# Nanobody mutations against an HNH endonuclease

The target is an HNH endonuclease from Gammaproteobacteria.

Target sequence, possibly a single domain: MDAYGEVCAITGCNLPAVLEAAHIHPYKGTHTNVASNGLLLRADIHTLFDLGLIAIESDTMTVRVSPKLRGTDYSILDGSSLRLASKESQRASPEALDWHRSQCDWCA

Starting nanobody, numbered sequentially along the chain: QVQLQESGGGLVQAGGSLRLSCVASGRTSSINGFVWFRQAPGKERKFVAAIVFGLTRYAESVKGRFTISRDNAKNTVHLQMNSLKPEDTAVYYCHSTDVRTDAHYWGKGTQVTVSS

A model of the two together, with the target as the first chain:
């Protein structure tokens, strides 16, 4: 629940009306509906994430923003730390994050 | 400060169409994207569609029926709603965020009622 400090994993936004549970790996079925395949994201951030304009480096849990967004206010998020669930088992899976990042043509 | 004002709501029969508009005024240079939400009576607000720098995302329940678009010259975002169903009945809200300050802007909402 948002009353327990649930916030956008990328921006820290805590307004529940605009937060969404985003799938990291877009599989359907029971394997895709686990906490480790989800991030809580503000709706605009969710949009950019799904379109591959924001990605996560899983070894450092660092937010990366596409060069296509340079000159926009979203560039401020590049290099920030991904917020992690307090329970380690609920934290975003490095494997899922790596899969998502592999879909981004601007990721090194 | 940014002000958002929705318009274009009304009563329509199932299968019909409506076009919603949201006009932004004030310090609109801080607006990076727009999101439409809707709220049915007694329910929580739910995501409908987003447009961020011309890139769009839709709720599964509206894909293929609704189209979001933005007119940058007029600081206006539109939601074209086709093939309307009674379950689309709700107050529709336009929302935007200033990414640098995390300020949230909401319109007052526009009522859409789809009769069967």
């Amino acid at each position: 629940m948002d009353a327990y400090g649930e916030v956008c994993a990328i921006t820290g936004c805590n307004l529940p009306a605009v937060l969404e549970a985003a799938h990291i790996h877009p599989y359907k079925g029971t394997h895709t509906n686990v906490a480790s395949n989800g991030l809580l994201l503000r709706a605009d951030i969710h949009t950019l994430f799904d379109l591959g304009l924001i990605a996560i480096e899983s070894d450092t849990m660092t937010v990366r923003v596409s060069p296509k967004l340079r000159g926009t206010d979203y560039s401020i998020l590049d290099g920030s730390s991904l917020r992690l669930a307090s329970k380690e088992s609920q934290r975003a899976s490095p494997e899922a994050l790596d899969w998502h990042r592999s879909q981004c043509d601007w990721c090194a | 400060q940014v002000q958002l004002q929705e318009s274009g709501g009304g009563l329509v029969q199932a299968g019909g169409s409506l076009r919603l508009s949201c006009v932004a005024s004030g310090r609109t240079s801080s607006i990076n994207g727009f999101v439409w939400f809707r709220q049915a009576p007694g329910k929580e607000r739910k995501f409908v569609a987003a447009i961020v720098f011309g890139l769009t995302r839709y709720a599964e329940s509206v894909k293929g029926r609704f189209t979001i678009s933005r007119d940058n010259a007029k600081n206006t975002v539109h939601l074209q709603m086709n093939s309307l169903k009674p379950e689309d009945t709700a107050v529709y809200y336009c929302h935007s965020t200033d990414v640098r300050t995390d300020a949230h802007y909401w319109g007052k909402g526009t009522q859409v009622t789809v009769s069967s």

All structures and binding outcomes here are computed predictions rather than measurements.

## Mutant 1: F53W

Q: With the starting nanobody as the reference, what does F53W in CDR2 do?

A: It is predicted to be tolerated, and the reference stays. Tryptophan keeps phenylalanine's contacts with target L69 and T72 but loses Y74, while binder N32 loses its hydrogen bond and packing with target D73. The larger ring brings no evident benefit.

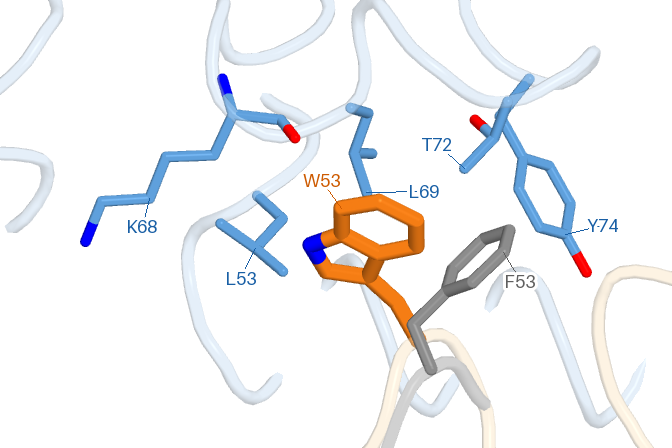
F53W, with the old side chain in gray, the new in orange, and target residues including L69, T72 and Y74 in blue. Here and below, any dashes link polar atoms that lie close in one sampled model; the text follows the consensus of the predictions, so the two can differ.

## Mutant 2: T97E

Q: How does an acidic side chain fare in CDR3, with T97E?

A: The mutation is predicted to be damaging. Threonine rests against target R42, and although glutamate could in principle pair with arginine, the mutant cannot be placed reliably on the target. A longer, charged side chain may not fit here.

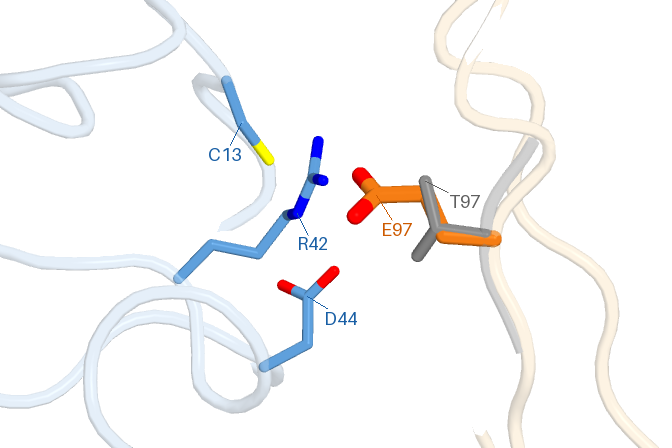
T97E overlaid on the reference pose, with target C13, R42 and D44.

## Mutant 3: F53V

Q: What happens when F53V replaces the CDR2 ring with a small, branched side chain?

A: F53V is predicted to be highly advantageous, and this mutant becomes the reference. Valine touches target L69, T72 and Y74 just as phenylalanine does, so the contacts alone do not explain the gain. A compact hydrophobic group may sit more comfortably against this patch.

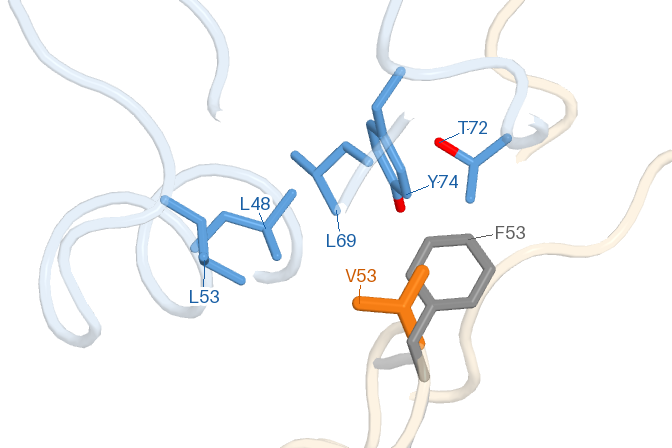
F53V among target L48, L53, L69, T72 and Y74.

## Mutant 4: V53I

Q: Does one more carbon at that position, V53I, matter?

A: It is predicted to be tolerated, with little change, so valine stays. Isoleucine keeps target L69 and trades T72 and Y74 for L48, while binder N32 loses a hydrogen bond to the target D73 backbone. Either branched aliphatic residue seems to suit this largely hydrophobic surface.

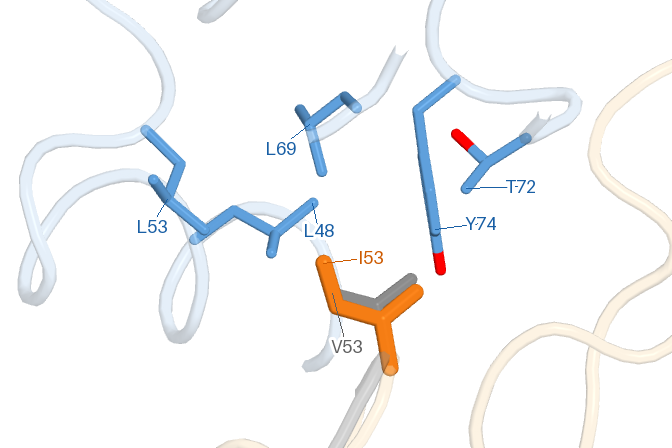
V53I with target L48, L69, T72 and Y74.

## Mutant 5: G33F and V52K

Q: What follows from combining G33F in CDR1 with V52K in CDR2?

A: The pair is predicted to be severely damaging, and no reliable binding arrangement emerges. In the reference, binder G33 only grazes target Y74, while binder V52 nestles among target D44, T47, L48 and Y74. Burying lysine's charge or adding a bulky ring could each be costly, but their effects cannot be separated.

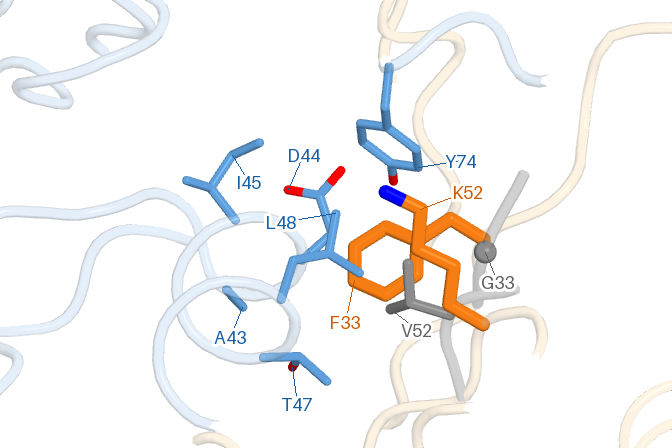
G33F and V52K overlaid on the reference pose, near target D44, T47, L48 and Y74.

## Mutant 6: V52R and R100M

Q: How does the nanobody respond to V52R in CDR2 plus R100M in CDR3?

A: Together they are predicted to be severely damaging, leaving the complex uncertain. Arginine puts a long, charged group where binder V52 fits against the target. Methionine cannot keep the salt bridge to target D73 made by binder R100, which also touches target I76. Either change could be responsible.

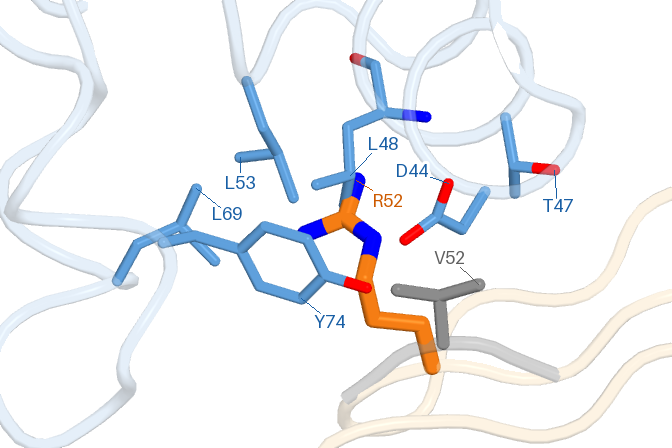
V52R overlaid on the reference pose, near target D44, T47, L48 and Y74.

## Mutant 7: G33S and D102Q

Q: What is the effect of G33S in CDR1 together with D102Q in CDR3?

A: This combination is predicted to be advantageous, and both mutations enter the reference. Serine forms a hydrogen bond to target Y74, which glycine only brushes. Glutamine replaces aspartate's salt bridge to target R42 with a hydrogen bond, and also lies against target T11 and bonds to its backbone.

The new polar contacts may outweigh the packing lost between binder V53 and target L69, and between binder R57 and target D50. Neither mutation can take the credit alone.

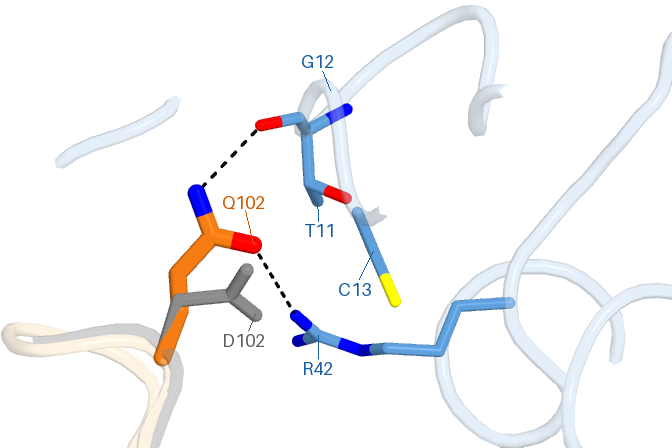
D102Q with target T11, G12, C13 and R42.

## Mutant 8: S30K and Q102N

Q: What comes of pairing S30K in CDR1 with Q102N in CDR3?

A: The pair is predicted to be tolerated, and the reference is unchanged. Lysine, like serine, hardly reaches target D73. The shorter asparagine loses packing against target T11 but keeps the hydrogen bonds to that residue's backbone and to target R42, which may explain the similar result.

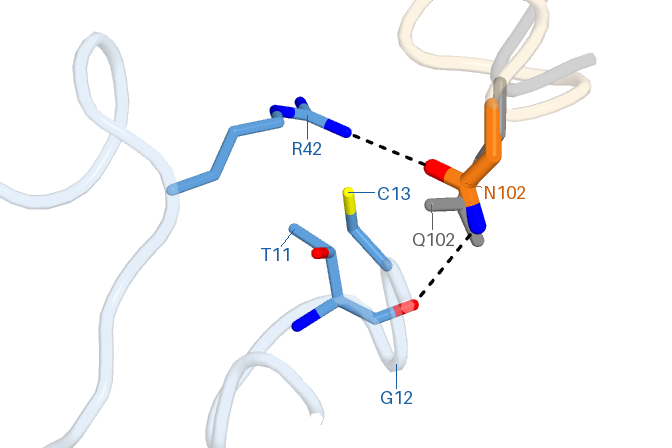
Q102N beside target T11, G12, C13 and R42.

## Mutant 9: S33W

Q: How does a large aromatic residue fare in CDR1, with S33W?

A: It is predicted to be damaging. Tryptophan gives up serine's hydrogen bond to target Y74, instead lying against target R42, A43 and D44 and hydrogen bonding to D44. Elsewhere, binder N32 and F37 gain contacts with target D73 and A17, while binder V35 and L55 lose theirs with target A43 and L53. The ring may make its contacts by displacing its neighbors.

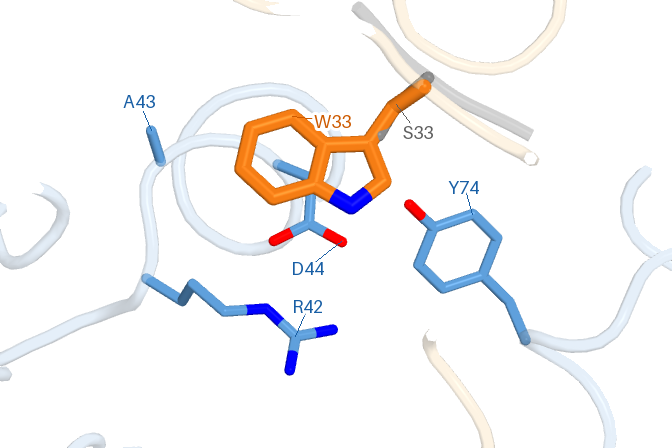
S33W with target R42, A43, D44 and Y74.

## Mutant 10: A50T

Q: What does the modest enlargement A50T do in CDR2?

A: Threonine here is predicted to be damaging. It presses against target T47, which alanine scarcely touches, and binder Q102 gains a hydrogen bond to the target C13 backbone. These added contacts do not explain the setback, though crowding or a poorly satisfied hydroxyl might.

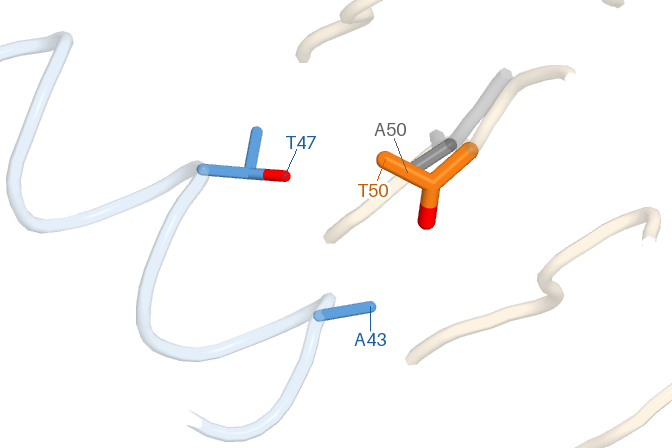
A50T beside target A43 and T47.

## Mutant 11: S30T and R57L

Q: What happens with S30T in CDR1 and R57L in CDR2?

A: The double mutation is predicted to be severely damaging, with no dependable placement of the nanobody. Binder S30 only skims target D73. Binder R57, however, forms a salt bridge with target E20 and hydrogen bonds with target H46, T47 and the A43 backbone. Leucine's side chain can make none of these, so R57L is the likelier cause, although it is not tested alone.

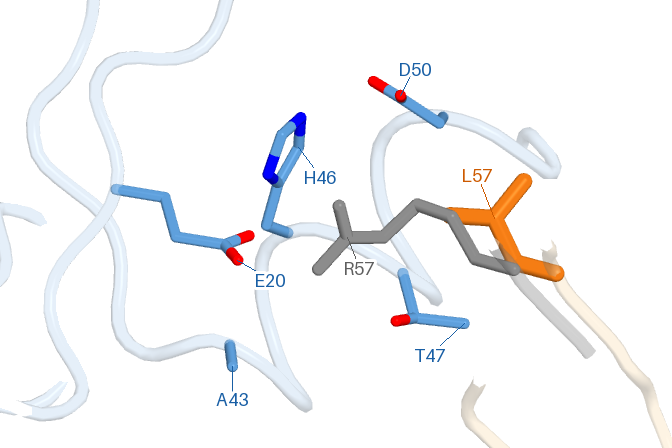
R57L with target E20, A43, H46, T47 and D50.

## Mutant 12: V99Y and H104W

Q: How do two larger side chains in CDR3, V99Y and H104W, affect the design?

A: They are predicted to be severely damaging as a pair. In the reference, binder V99 contacts target D73, Y74 and I76, and binder H104 rests on target L15. The mutant yields no trustworthy complex. One or both rings may be too large for the available space.

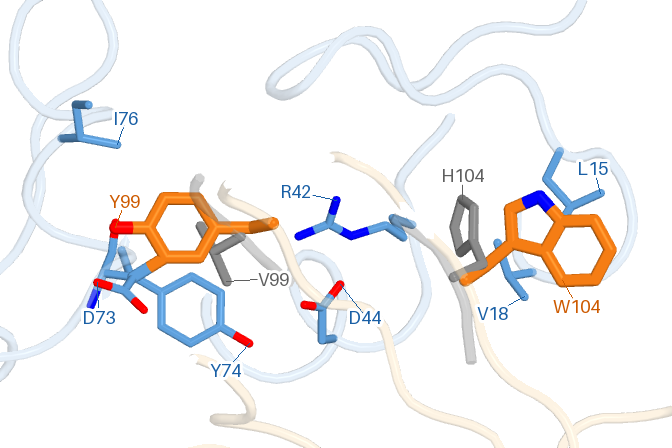
V99Y and H104W with target residues including L15, D73, Y74 and I76.

## Mutant 13: R100K

Q: Does exchanging one basic residue for another in CDR3, R100K, make a difference?

A: The exchange is predicted to be tolerated, and arginine remains in the reference. Lysine preserves both the salt bridge to target D73 and the packing against target D73 and I76. Either long, positive side chain appears to serve.

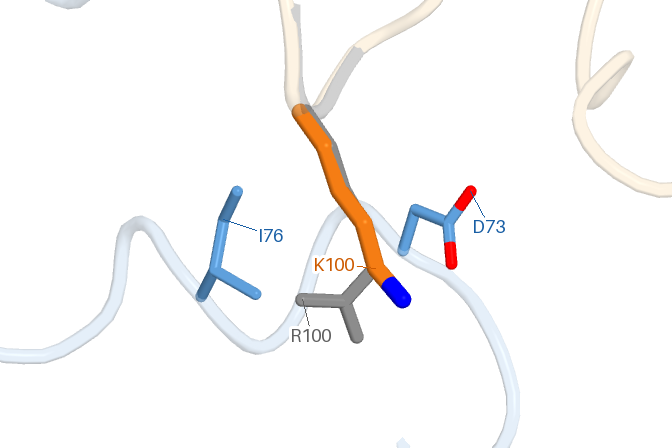
R100K beside target D73 and I76.

## Mutant 14: V53W

Q: How does tryptophan compare with valine in CDR2, with V53W?

A: V53W is predicted to be damaging. Valine in this reference touches target T72 and Y74, whereas tryptophan touches L69 and T72. Isoleucine also loses target Y74 without a penalty, so aromatic bulk is a more consistent explanation than that missing contact.

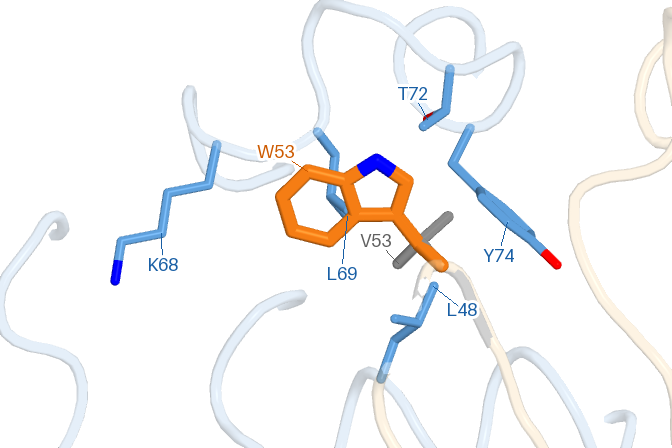
V53W among target L48, K68, L69, T72 and Y74.

## Mutant 15: T97K

Q: What does a positive charge do in CDR3, with T97K?

A: Lysine is predicted to be severely damaging, and the mutant's position on the target is unresolved. Threonine sits against target R42, so lysine could bring repulsion as well as crowding. Since glutamate also fares poorly, this site seems to disfavor long side chains of either charge.

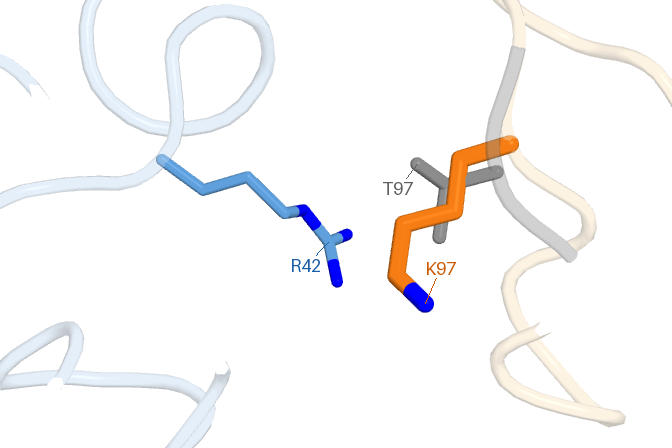
T97K beside target R42.

## Mutant 16: T56M

Q: What is the result of T56M in CDR2?

A: It is predicted to be tolerated, without a gain that would change the reference. Threonine and methionine both make only glancing contact with target T47 and L51, suggesting that this side chain contributes little to the interface.

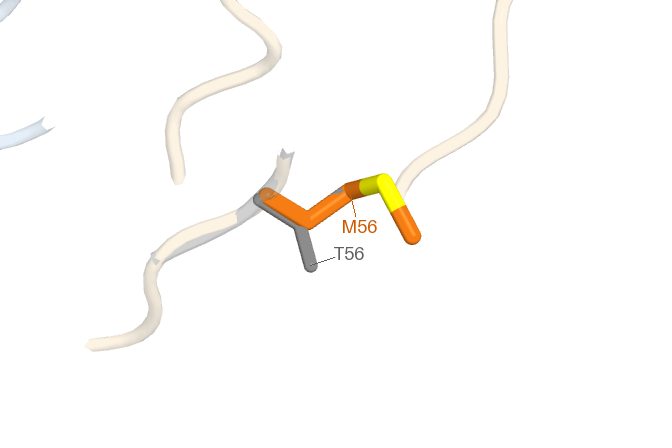
T56M, with no target residue near enough to be drawn.

## Mutant 17: S30H

Q: How does S30H in CDR1 fare?

A: Histidine is predicted to be tolerated, and the reference keeps serine. The new side chain rests against target D73 and hydrogen bonds to it, where serine hardly makes contact. Binder R100 loses its salt bridge to that aspartate, while binder D98 no longer holds a like charge close to it. These gains and losses may cancel.

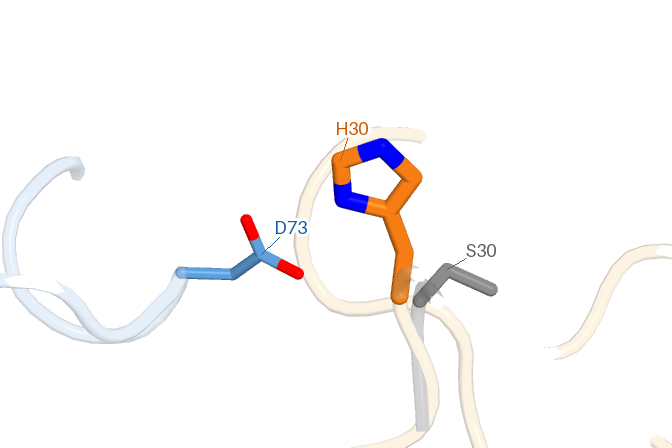
S30H beside target D73.

## Mutant 18: T97V

Q: What happens when T97V replaces a hydroxyl with a methyl group in CDR3?

A: The mutation is predicted to be advantageous and joins the reference. Valine lies against target R42 as threonine does, while binder S33 loses its hydrogen bond to target Y74. No new contact explains the gain. A nonpolar group of the same shape may be easier to bury, which fits the poor results with glutamate and lysine.

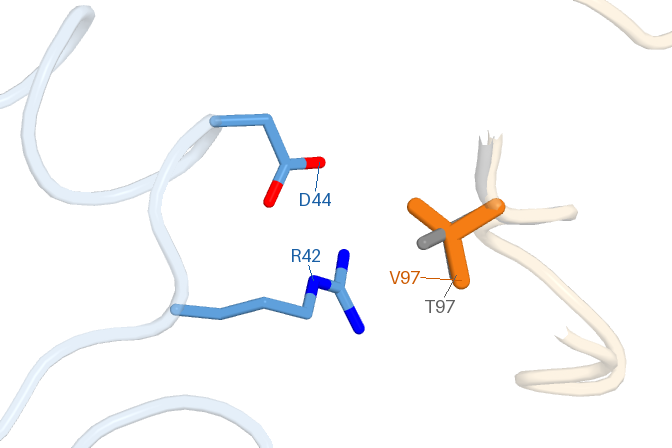
T97V with target R42 and D44.

## Mutant 19: V35N

Q: What does introducing an amide in CDR1, V35N, do?

A: This change is predicted to be damaging and is not kept. Valine sits against target A43, whereas asparagine only brushes A43 and D44. Binder V53 regains target L69, but binder W106 loses target A17. A polar amide is probably a poorer partner for alanine's methyl group.

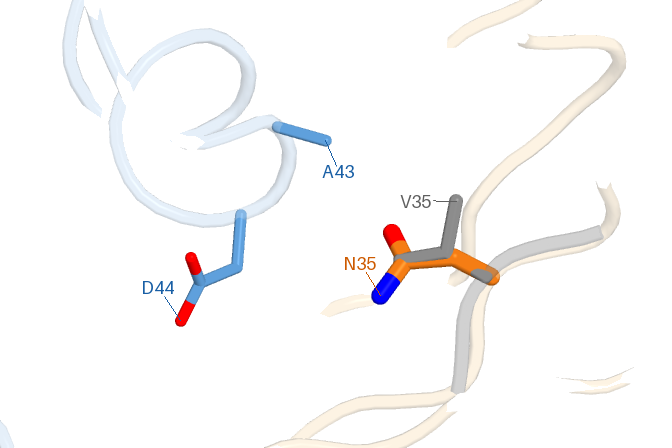
V35N beside target A43 and D44.

## The final design

The best design carries G33S, F53V, T97V and D102Q. Together these are predicted to be highly advantageous relative to the start, and the interface is modelled with confidence.

Final sequence: QVQLQESGGGLVQAGGSLRLSCVASGRTSSINSFVWFRQAPGKERKFVAAIVVGLTRYAESVKGRFTISRDNAKNTVHLQMNSLKPEDTAVYYCHSVDVRTQAHYWGKGTQVTVSS

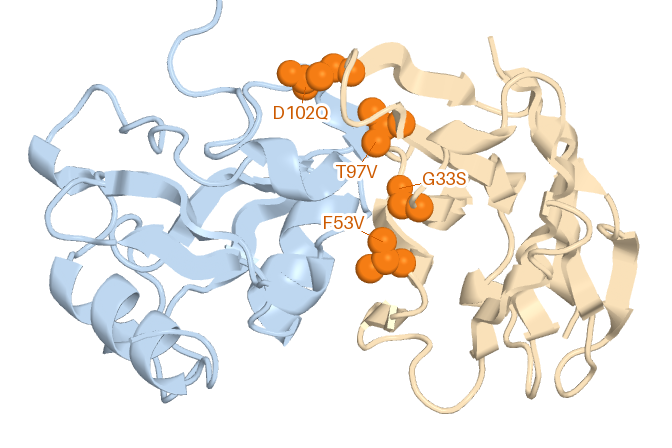
The final complex, with the target in pale blue, the binder in pale orange, and side chains that differ from the start as orange spheres.

## What this target wants from a binder

The predictions favor compact hydrophobic side chains at binder position 53, facing target T72 and Y74, at 97, against target R42, and at 35, against target A43. Valine suits all three, and isoleucine also serves at 53. Binder V52, among target D44, T47, L48 and Y74, probably belongs in this group, though it is only changed alongside other mutations.

The favored polar contacts are those of binder R57 with target E20, A43, H46 and T47, and of a basic residue at binder position 100 with target D73. Serine at binder position 33 and glutamine at 102 are favored as a pair, with the amide linking target T11 and R42. Binder F37, F47, H95 and W106 add packing around target A17, V18, E20 and A43, but their preferences are untested. Binder positions 30 and 56 appear more permissive.

The predictions argue against charge at binder position 97, aromatic bulk at 53, tryptophan at 33, threonine at 50 and asparagine at 35. Paired mutations also suggest avoiding positive charge at 52, loss of R57, and enlarging 99 and 104 together. Overall, they favor side chains that fit the available space over larger ones that simply touch more of the target.